A tryptophan on one helix of the target, a bacterial universal stress family protein, presents its broad ring beside the edge of a β-sheet. The starting minibinder, 64 residues long, lays a helix across this surface and pairs its second strand with the sheet. Structures and binding effects here are all computed, and none has been tested by experiment.

Target sequence: MDMDIQNAETKDLSAREEEVIDAELSVAERVGRRGDGGVYLVVADESDEFNLALRYAARMAQSNRGHVGILHVISLDDVQQWSGVENRMKRELREQSEKFIWSMAKRVNELNGMIPAIYVREGDAKHDVMIDLINEDMTIKMLVLGASASSSGPGPTVAYFTGKGLAKMRVPVVVVPGHLESQKIDAITS

Starting binder: MGEIKASEENGRVNMELEWYYDDDDDDDDDDDGDGDDDFDLFYEAFKEFFELFEKAVERRRRRQ

Folding the sequences together gives this model.
Amino acid sequence: MDMDIQNAETKDLSAREEEVIDAELSVAERVGRRGDGGVYLVVADESDEFNLALRYAARMAQSNRGHVGILHVISLDDVQQWSGVENRMKRELREQSEKFIWSMAKRVNELNGMIPAIYVREGDAKHDVMIDLINEDMTIKMLVLGASASSSGPGPTVAYFTGKGLAKMRVPVVVVPGHLESQKIDAITS
Amino acid sequence: MGEIKASEENGRVNMELEWYYDDDDDDDDDDDGDGDDDFDLFYEAFKEFFELFEKAVERRRRRQ
Repeated sequence: MDMDIQNAETKDLSAREEEVIDAELSVAERVGRRGDGGVYLVVADESDEFNLALRYAARMAQSNRGHVGILHVISLDDVQQWSGVENRMKRELREQSEKFIWSMAKRVNELNGMIPAIYVREGDAKHDVMIDLINEDMTIKMLVLGASASSSGPGPTVAYFTGKGLAKMRVPVVVVPGHLESQKIDAITS
Repeated sequence: MGEIKASEENGRVNMELEWYYDDDDDDDDDDDGDGDDDFDLFYEAFKEFFELFEKAVERRRRRQ
């Protein structure tokens, strides 16, 4: 299957950047390429419970011929800081973000032998960004979250998506308890 | 091969990087390859993807 250059969602990008964007495939072709397993979405963060959610998503995707999707939300404050600093500092901030997401993509590949989809979005309202992406990309079939093992609760994202945010969801939410061991996740996803 | 999509919604840049496998006869997540061929190509696409995102945000910002 060859990628065709088609009319893409063109923005005022350079001709070189338009060429990359114009290589976009139709929604129907994307569904065919991913198979019928869909995308298991996780949201990048540095918590220990995120590593359990990532593991669960990677194994479920493997078992169901789907893919992991990793959402990275970049705050508007961080973007403004990039423009307000010297080029050397701007490069350092970009490299740090790049390494962060890359380590997660590498871990997905180590877990299931596949390459995840990467979604990057600007926004300060993380939960709204997550809902908007899920509604925008119909190949997403599940949101996988890790719950903090803290005695103070499972964390704000889990609290939102099991409470006020649940009514806005068009797909199931899976919450992986943060106290589970990797071997247990492996056993229940085999 | 890698596929990069970009759009602008509500004045914000959205970008997506997706990798698809070239299907000749069958899907092949062959462990024999150690992931070198596809994963190395993905790494190069990933680096370019993040640079393009930064440029798109700058271009959008200059229009405002």

Each mutant is made from, and compared with, the parent, meaning the best design so far.

## Mutant 1

What follows from changing aspartate 38 to glutamate, phenylalanine 42 to alanine and valine 57 to isoleucine in the binder's helix?

Result: The set is predicted to be neutral. Alanine still meets the target's Trp102 and Ile115, position 38 still grazes Ile115, and isoleucine only brushes target Val79, which valine packed against. The pose shifts, adding a hydrogen bond from binder Trp19 to the target backbone that may offset the lost ring.

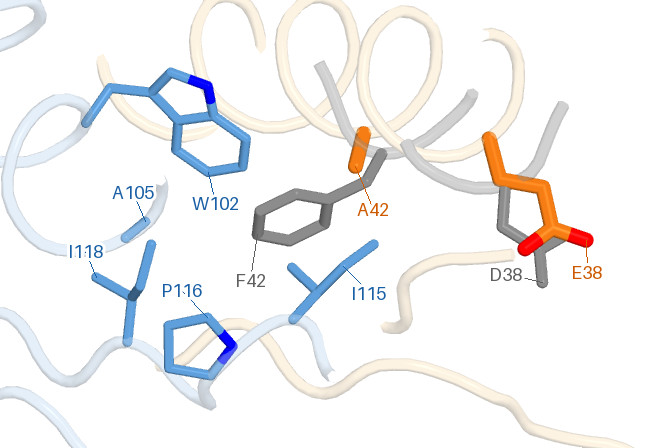
Phenylalanine 42 to alanine and aspartate 38 to glutamate near target Trp102 and Ile115, with old side chains gray, new ones orange and target residues blue. Only one of the repeated predictions is pictured each time, with dashes for its possible hydrogen bonds; a bond that most other predictions lack is treated as absent in the text.

## Mutant 2

How does the binder fare with asparagine 14 to tyrosine, tyrosine 21 to phenylalanine and lysine 55 to glutamate?

Result: A weaker binder is expected, with no reliable placement on the target. In the parent, Asn14 rests on target Arg121, loop residue Tyr21 hydrogen-bonds to the backbone of target Ile115, and Lys55 has no steady partner. Added bulk at 14 or the missing hydroxyl at 21 could be responsible.

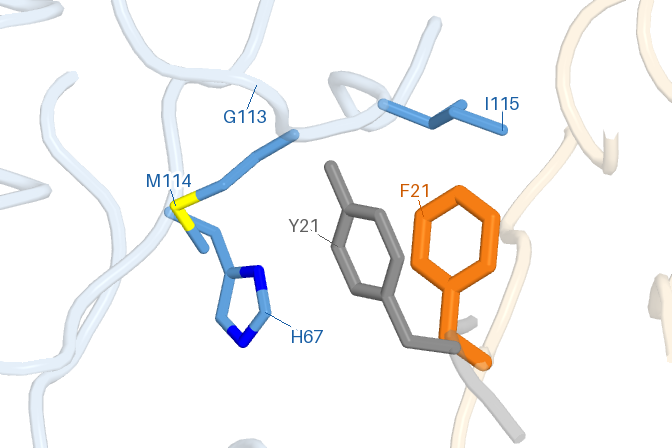
Tyrosine 21 to phenylalanine, with target Met114 and Ile115.

## Mutant 3

What is the effect of lysine 5 to glutamine, in the first strand?

Result: The modelled interface is about as good as before. Glutamine turns a like-charge encounter with target Arg30 into a hydrogen bond but gives up packing on target Glu24, and the two effects may cancel.

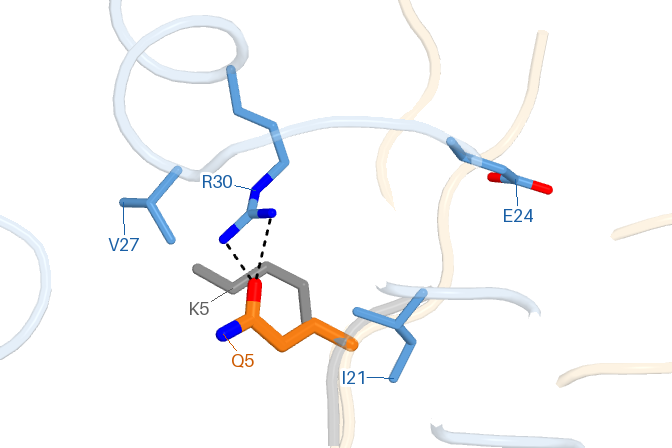
Lysine 5 to glutamine, with target Glu24 and Arg30.

## Mutant 4

What happens with glutamate 16 to threonine, in the second strand?

Result: The modelled interface improves greatly, and this mutant becomes the parent. Glutamate formed a salt bridge with target Arg34 but lay near the target's acidic Asp137. In a shifted pose, threonine keeps the packing on target Tyr119 and hydrogen-bonds to target Arg121. An uncharged, β-branched residue probably suits this strand, even at the price of a salt bridge.

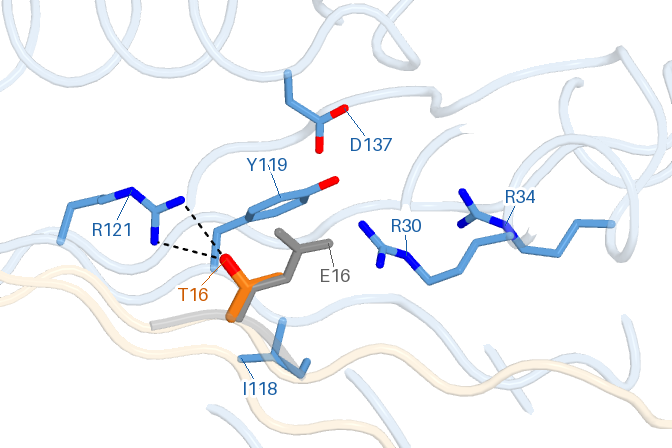
Glutamate 16 to threonine, with target Arg34, Tyr119, Arg121 and Asp137.

## Mutant 5

What comes of valine 13 to alanine, aspartate 23 to glutamate and phenylalanine 39 to methionine?

Result: Together they are predicted to be strongly deleterious. Alanine keeps backbone bonding to target Glu122, position 23 loses a faint touch on target Arg33, and methionine adds target Ile115 to its neighbors. However, the pose moves, separating binder Phe46 from target Ile118 and binder Phe53 from Glu122. These modest losses hardly explain so large a drop.

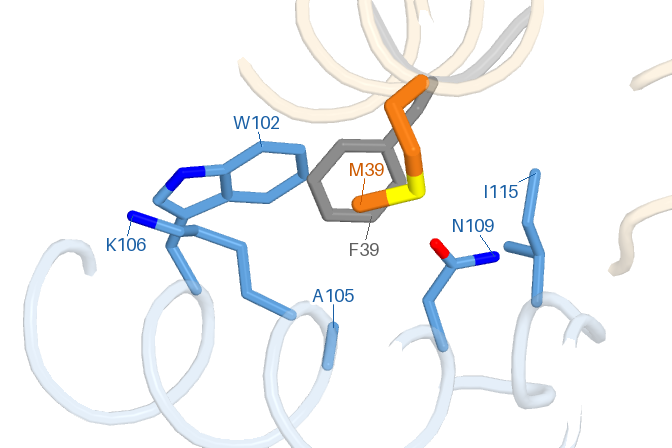
Phenylalanine 39 to methionine, with target Trp102, Lys106, Asn109 and Ile115.

## Mutant 6

How do glutamate 3 to leucine, tyrosine 43 to threonine and glutamate 51 to serine affect binding?

Result: Little change is expected. Both glutamates made only glancing contacts, which disappear. Threonine packs on target Trp102, as tyrosine did, and adds a hydrogen bond to it, so an aromatic ring seems dispensable at 43.

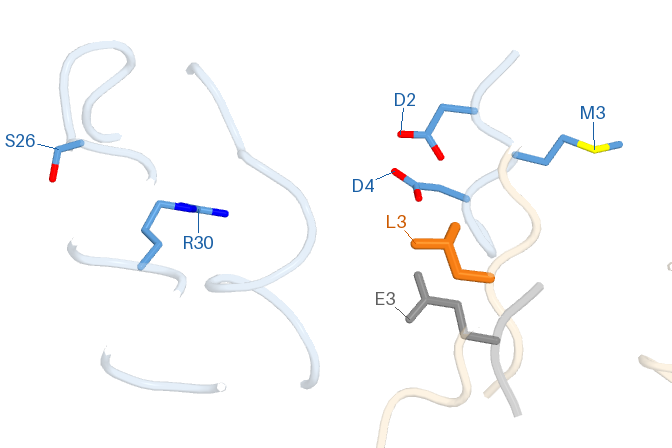
Glutamate 3 to leucine, with target Ser26 and Arg30.

## Mutant 7

What about arginine 12 to lysine, asparagine 14 to serine and phenylalanine 50 to leucine?

Result: This combination is expected to hurt. Serine gains a hydrogen bond to target Arg121, but lysine scarcely reaches target Glu122, where arginine packed. Leucine retains the target's Arg94 and Glu98 while losing Ile101 and Val120. Reduced packing at 12 or 50 is a plausible cause.

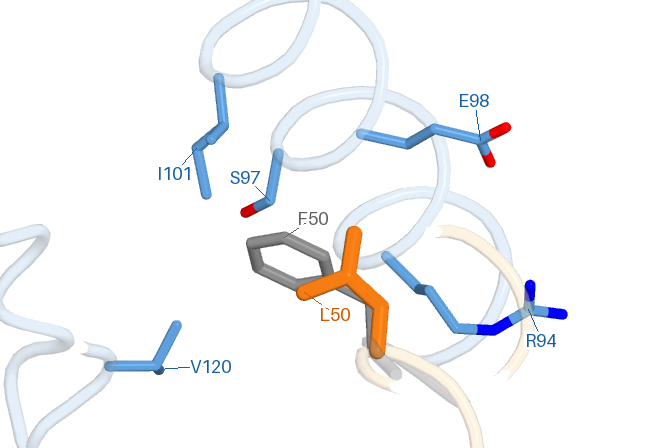
Phenylalanine 50 to leucine, with the old binder laid onto the new pose, near target Arg94, Glu98, Ile101 and Val120.

## Mutant 8

What do lysine 5 to arginine, aspartate 23 to glutamate and phenylalanine 39 to leucine do?

Result: Their net effect is predicted to be neutral. Arginine forms a salt bridge with target Asp22 but sits near the target's Arg30, Arg33 and Arg34, a likely trade-off. Position 23 again loses its faint contact. Leucine holds target Trp102 and Asn109, though not Lys106.

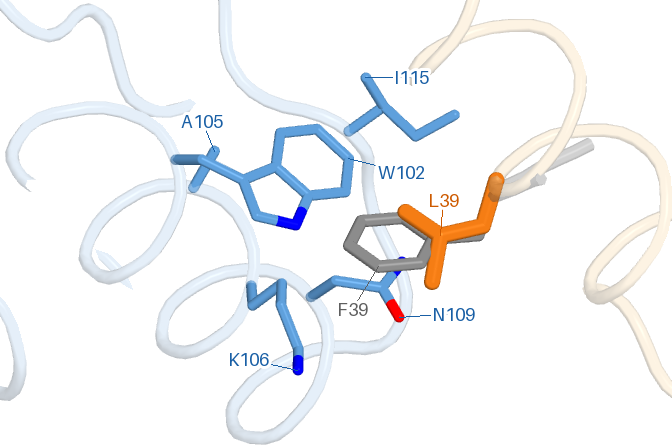
Phenylalanine 39 to leucine, with target Trp102, Lys106 and Asn109.

## Mutant 9

How does the second strand respond to threonine 16 to glutamate, glutamate 18 to aspartate and tryptophan 19 to isoleucine?

Result: The modelled interface deteriorates sharply, and no dependable pose emerges. The mutant restores the acid at 16, shortens the side chain that paired with target Arg30, and removes the ring lying on target Ile115. Mutant 4 suggests the first replacement contributes, though the others may too.

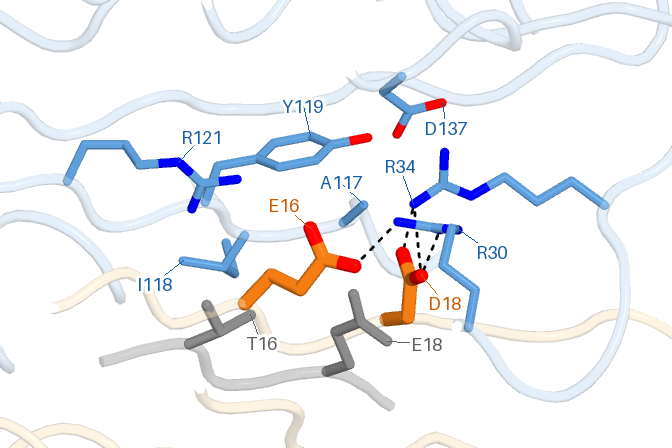
Threonine 16 to glutamate and glutamate 18 to aspartate, with target Arg30, Tyr119, Arg121 and Asp137.

## Mutant 10

What is predicted for leucine 17 to aspartate, phenylalanine 46 to tyrosine and phenylalanine 53 to valine?

Result: A much weaker binder is expected, its position uncertain. The parent's Leu17 pairs with and packs on target Ile118, which binder Phe46 also touches, while binder Phe53 covers target Ile74, Trp82 and Val120. A charge, a hydroxyl and a smaller side chain could each disrupt this largely nonpolar surface.

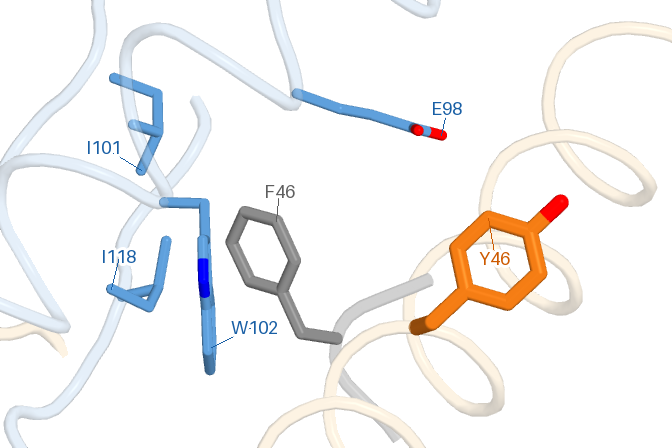
Phenylalanine 46 to tyrosine, with the mutant laid onto the parent's pose, near target Ile101, Trp102 and Ile118.

## Mutant 11

What does asparagine 14 to tyrosine do alone?

Result: It is predicted to be highly deleterious. Tyrosine still packs on target Arg121, but binder Phe50 loses target Val120. The ring may be too bulky for the strands to sit well together, although the contacts reveal little. This replacement may also account for mutant 2.

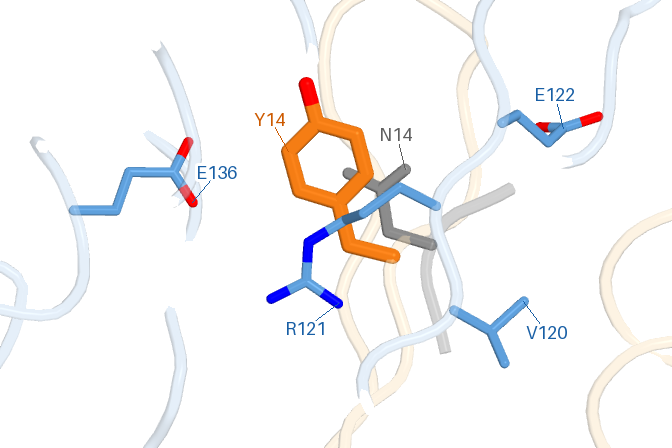
Asparagine 14 to tyrosine, with target Val120, Arg121 and Glu122.

## Mutant 12

And methionine 15 to valine?

Result: In this parent it is expected to hurt badly, leaving the binder without a trustworthy pose. Methionine's contacts with target Val120 and Arg121 are backbone hydrogen bonds, which valine could also make, so they do not explain the loss.

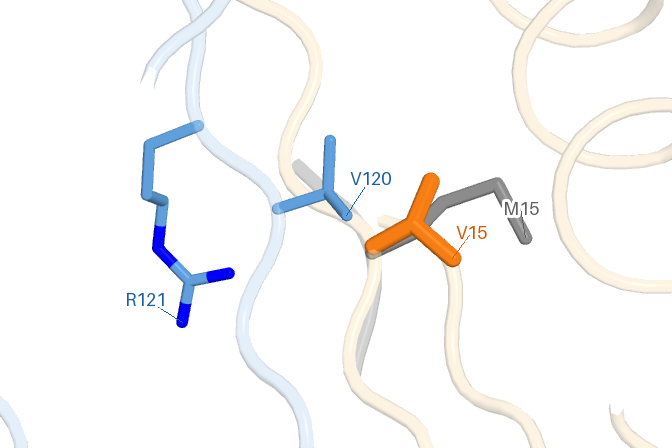
Methionine 15 to valine, with target Val120 and Arg121.

## Mutant 13

How does the helix respond to phenylalanine 46 to glutamine, phenylalanine 49 to aspartate and phenylalanine 50 to methionine?

Result: The modelled interface deteriorates severely, and the binder cannot be placed with confidence. Between them, the three rings covered the target's Ile101, Trp102, Ile118 and Val120. Polar groups at 46 and 49 are the likeliest problem, since burying them costs favorable interactions with water.

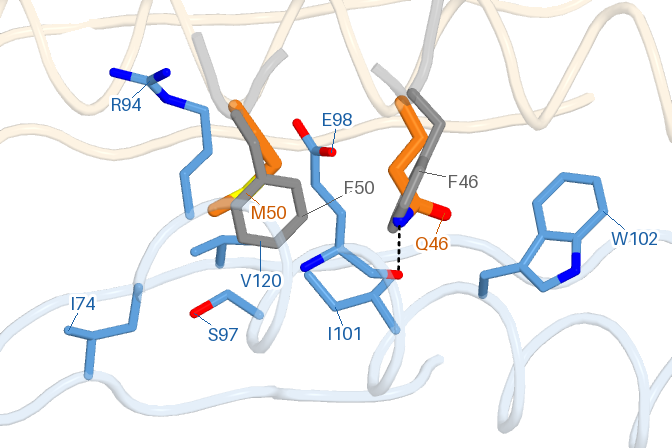
Phenylalanine 50 to methionine and phenylalanine 46 to glutamine, with target Ile101, Trp102 and Val120.

## Mutant 14

What follows from leucine 17 to tyrosine, glutamate 18 to proline and glutamate 54 to glutamine?

Result: Predicted binding is far weaker, with no convincing pose. Tyrosine may crowd target Ile118, where leucine packed, and proline can distort the pairing strand. The mutant also removes the acids at 18 and 54 that bridged to target Arg30 and Arg94, so no single cause stands out.

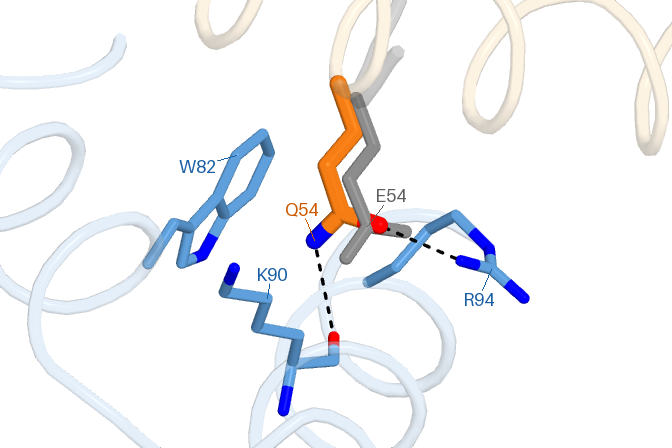
Glutamate 54 to glutamine, with target Trp82, Lys90 and Arg94.

## Mutant 15

What happens when asparagine 14 to serine, phenylalanine 39 to methionine and phenylalanine 46 to leucine are combined?

Result: The set is predicted to be beneficial, and all three carry into the new parent. Serine hydrogen-bonds to target Arg121, and methionine reaches target Ile115 while keeping Trp102. Leucine retains the target's Ile101 and Trp102 but leaves Ile118, which binder Phe42 takes up as the pose shifts. The serine and methionine also appeared in mutants 7 and 5, so their value may depend on the accompanying replacements.

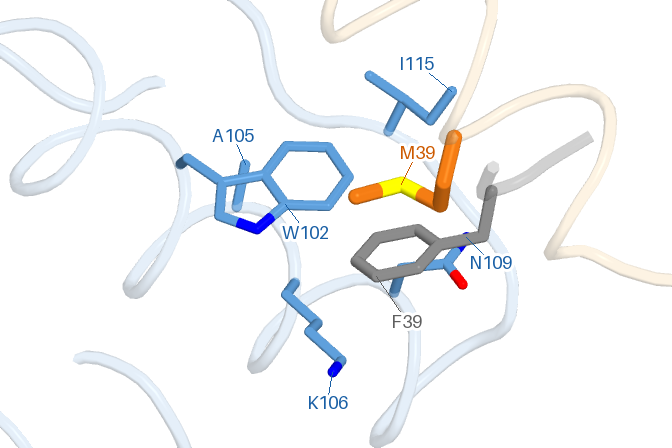
Phenylalanine 39 to methionine, with target Trp102, Ala105, Lys106 and Ile115.

## Mutant 16

What is the effect of glutamate 18 to histidine, phenylalanine 49 to leucine and arginine 61 to glutamine?

Result: A stronger binder is expected, and it becomes the parent. Histidine only grazes the target but removes a negative charge near its Asp137. Leucine keeps target Val120 while releasing Ile118, and glutamine hydrogen-bonds to target Ser83, where arginine packed. Reduced repulsion may contribute, but no replacement is tested alone.

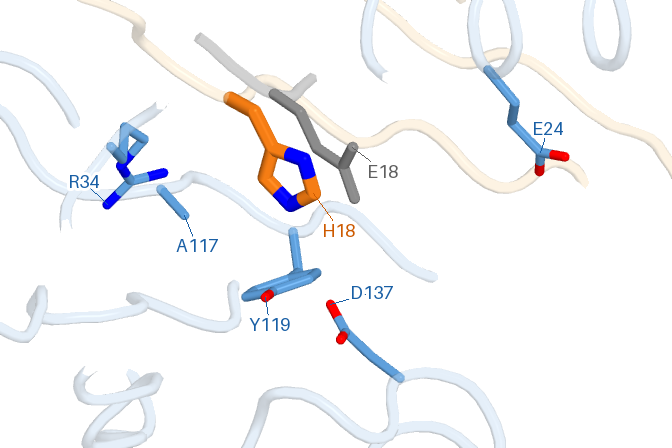
Glutamate 18 to histidine, with target Ala117, Tyr119 and Asp137.

## Mutant 17

How do methionine 15 to valine, phenylalanine 50 to methionine and glutamate 54 to glutamine fare?

Result: The modelled interface holds roughly level, so the parent stays. Valine keeps the backbone bonds and packs on target Val120. Methionine preserves phenylalanine's contacts except target Ile101, and glutamine exchanges the salt bridge to target Arg94 for a hydrogen bond. Given mutant 12, tolerance of valine at 15 apparently depends on the surrounding sequence.

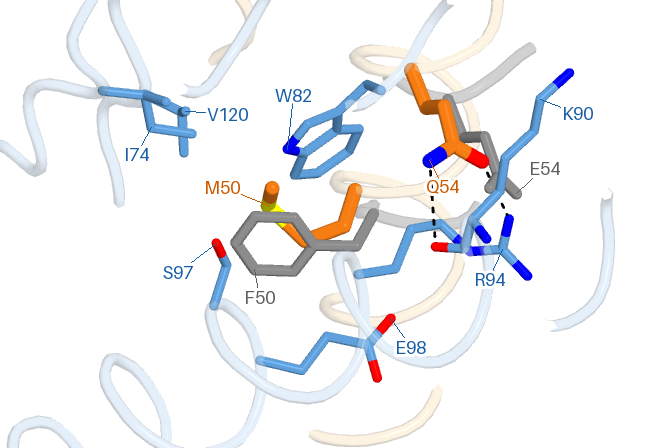
Phenylalanine 50 to methionine and glutamate 54 to glutamine, with target Trp82, Arg94, Ile101 and Val120.

## What the target wants

The best design is mutant 16, which includes the replacements of mutants 4 and 15. Its interface is confidently modelled, and it is predicted to bind far better than the start.

Final binder: MGEIKASEENGRVSMTLHWYYDDDDDDDDDDDGDGDDDMDLFYEALKELFELFEKAVERRQRRQ

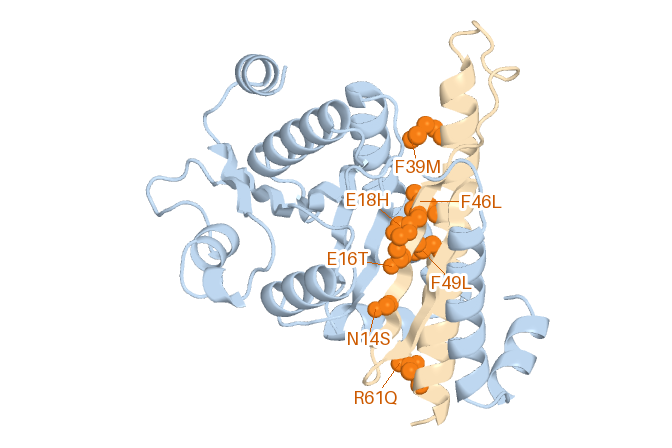
The final complex, with the target pale blue, the binder pale orange and side chains that differ from the start as orange spheres.

The predictions favor a strand whose backbone pairs with target Ile118 through Glu122. The clearest gain comes from binder Thr16, uncharged and bonded to target Arg121. Small, polar Ser14 and nonpolar Leu17 accompany it, with Trp19 resting on target Ile115.

On the binder's helix, they favor nonpolar residues at 39, 42, 46, 49, 50 and 53, covering the target's surface from Trp102 and Ile115 to Val120 and Trp82. These need not all be aromatic: the best design has Met39, Leu46 and Leu49, while keeping Phe50 and Phe53. At the rim, binder Glu54, Glu58, Arg60 and Gln61 complement target Arg94, Lys90, Glu122 and Ser83, respectively.

The predictions argue against glutamate at binder position 16 and tyrosine at 14. Less certainly, because these are tested only in combinations, they discourage an acid at 18 near target Asp137, proline in the pairing strand, and polar or charged side chains at 17, 46 and 49.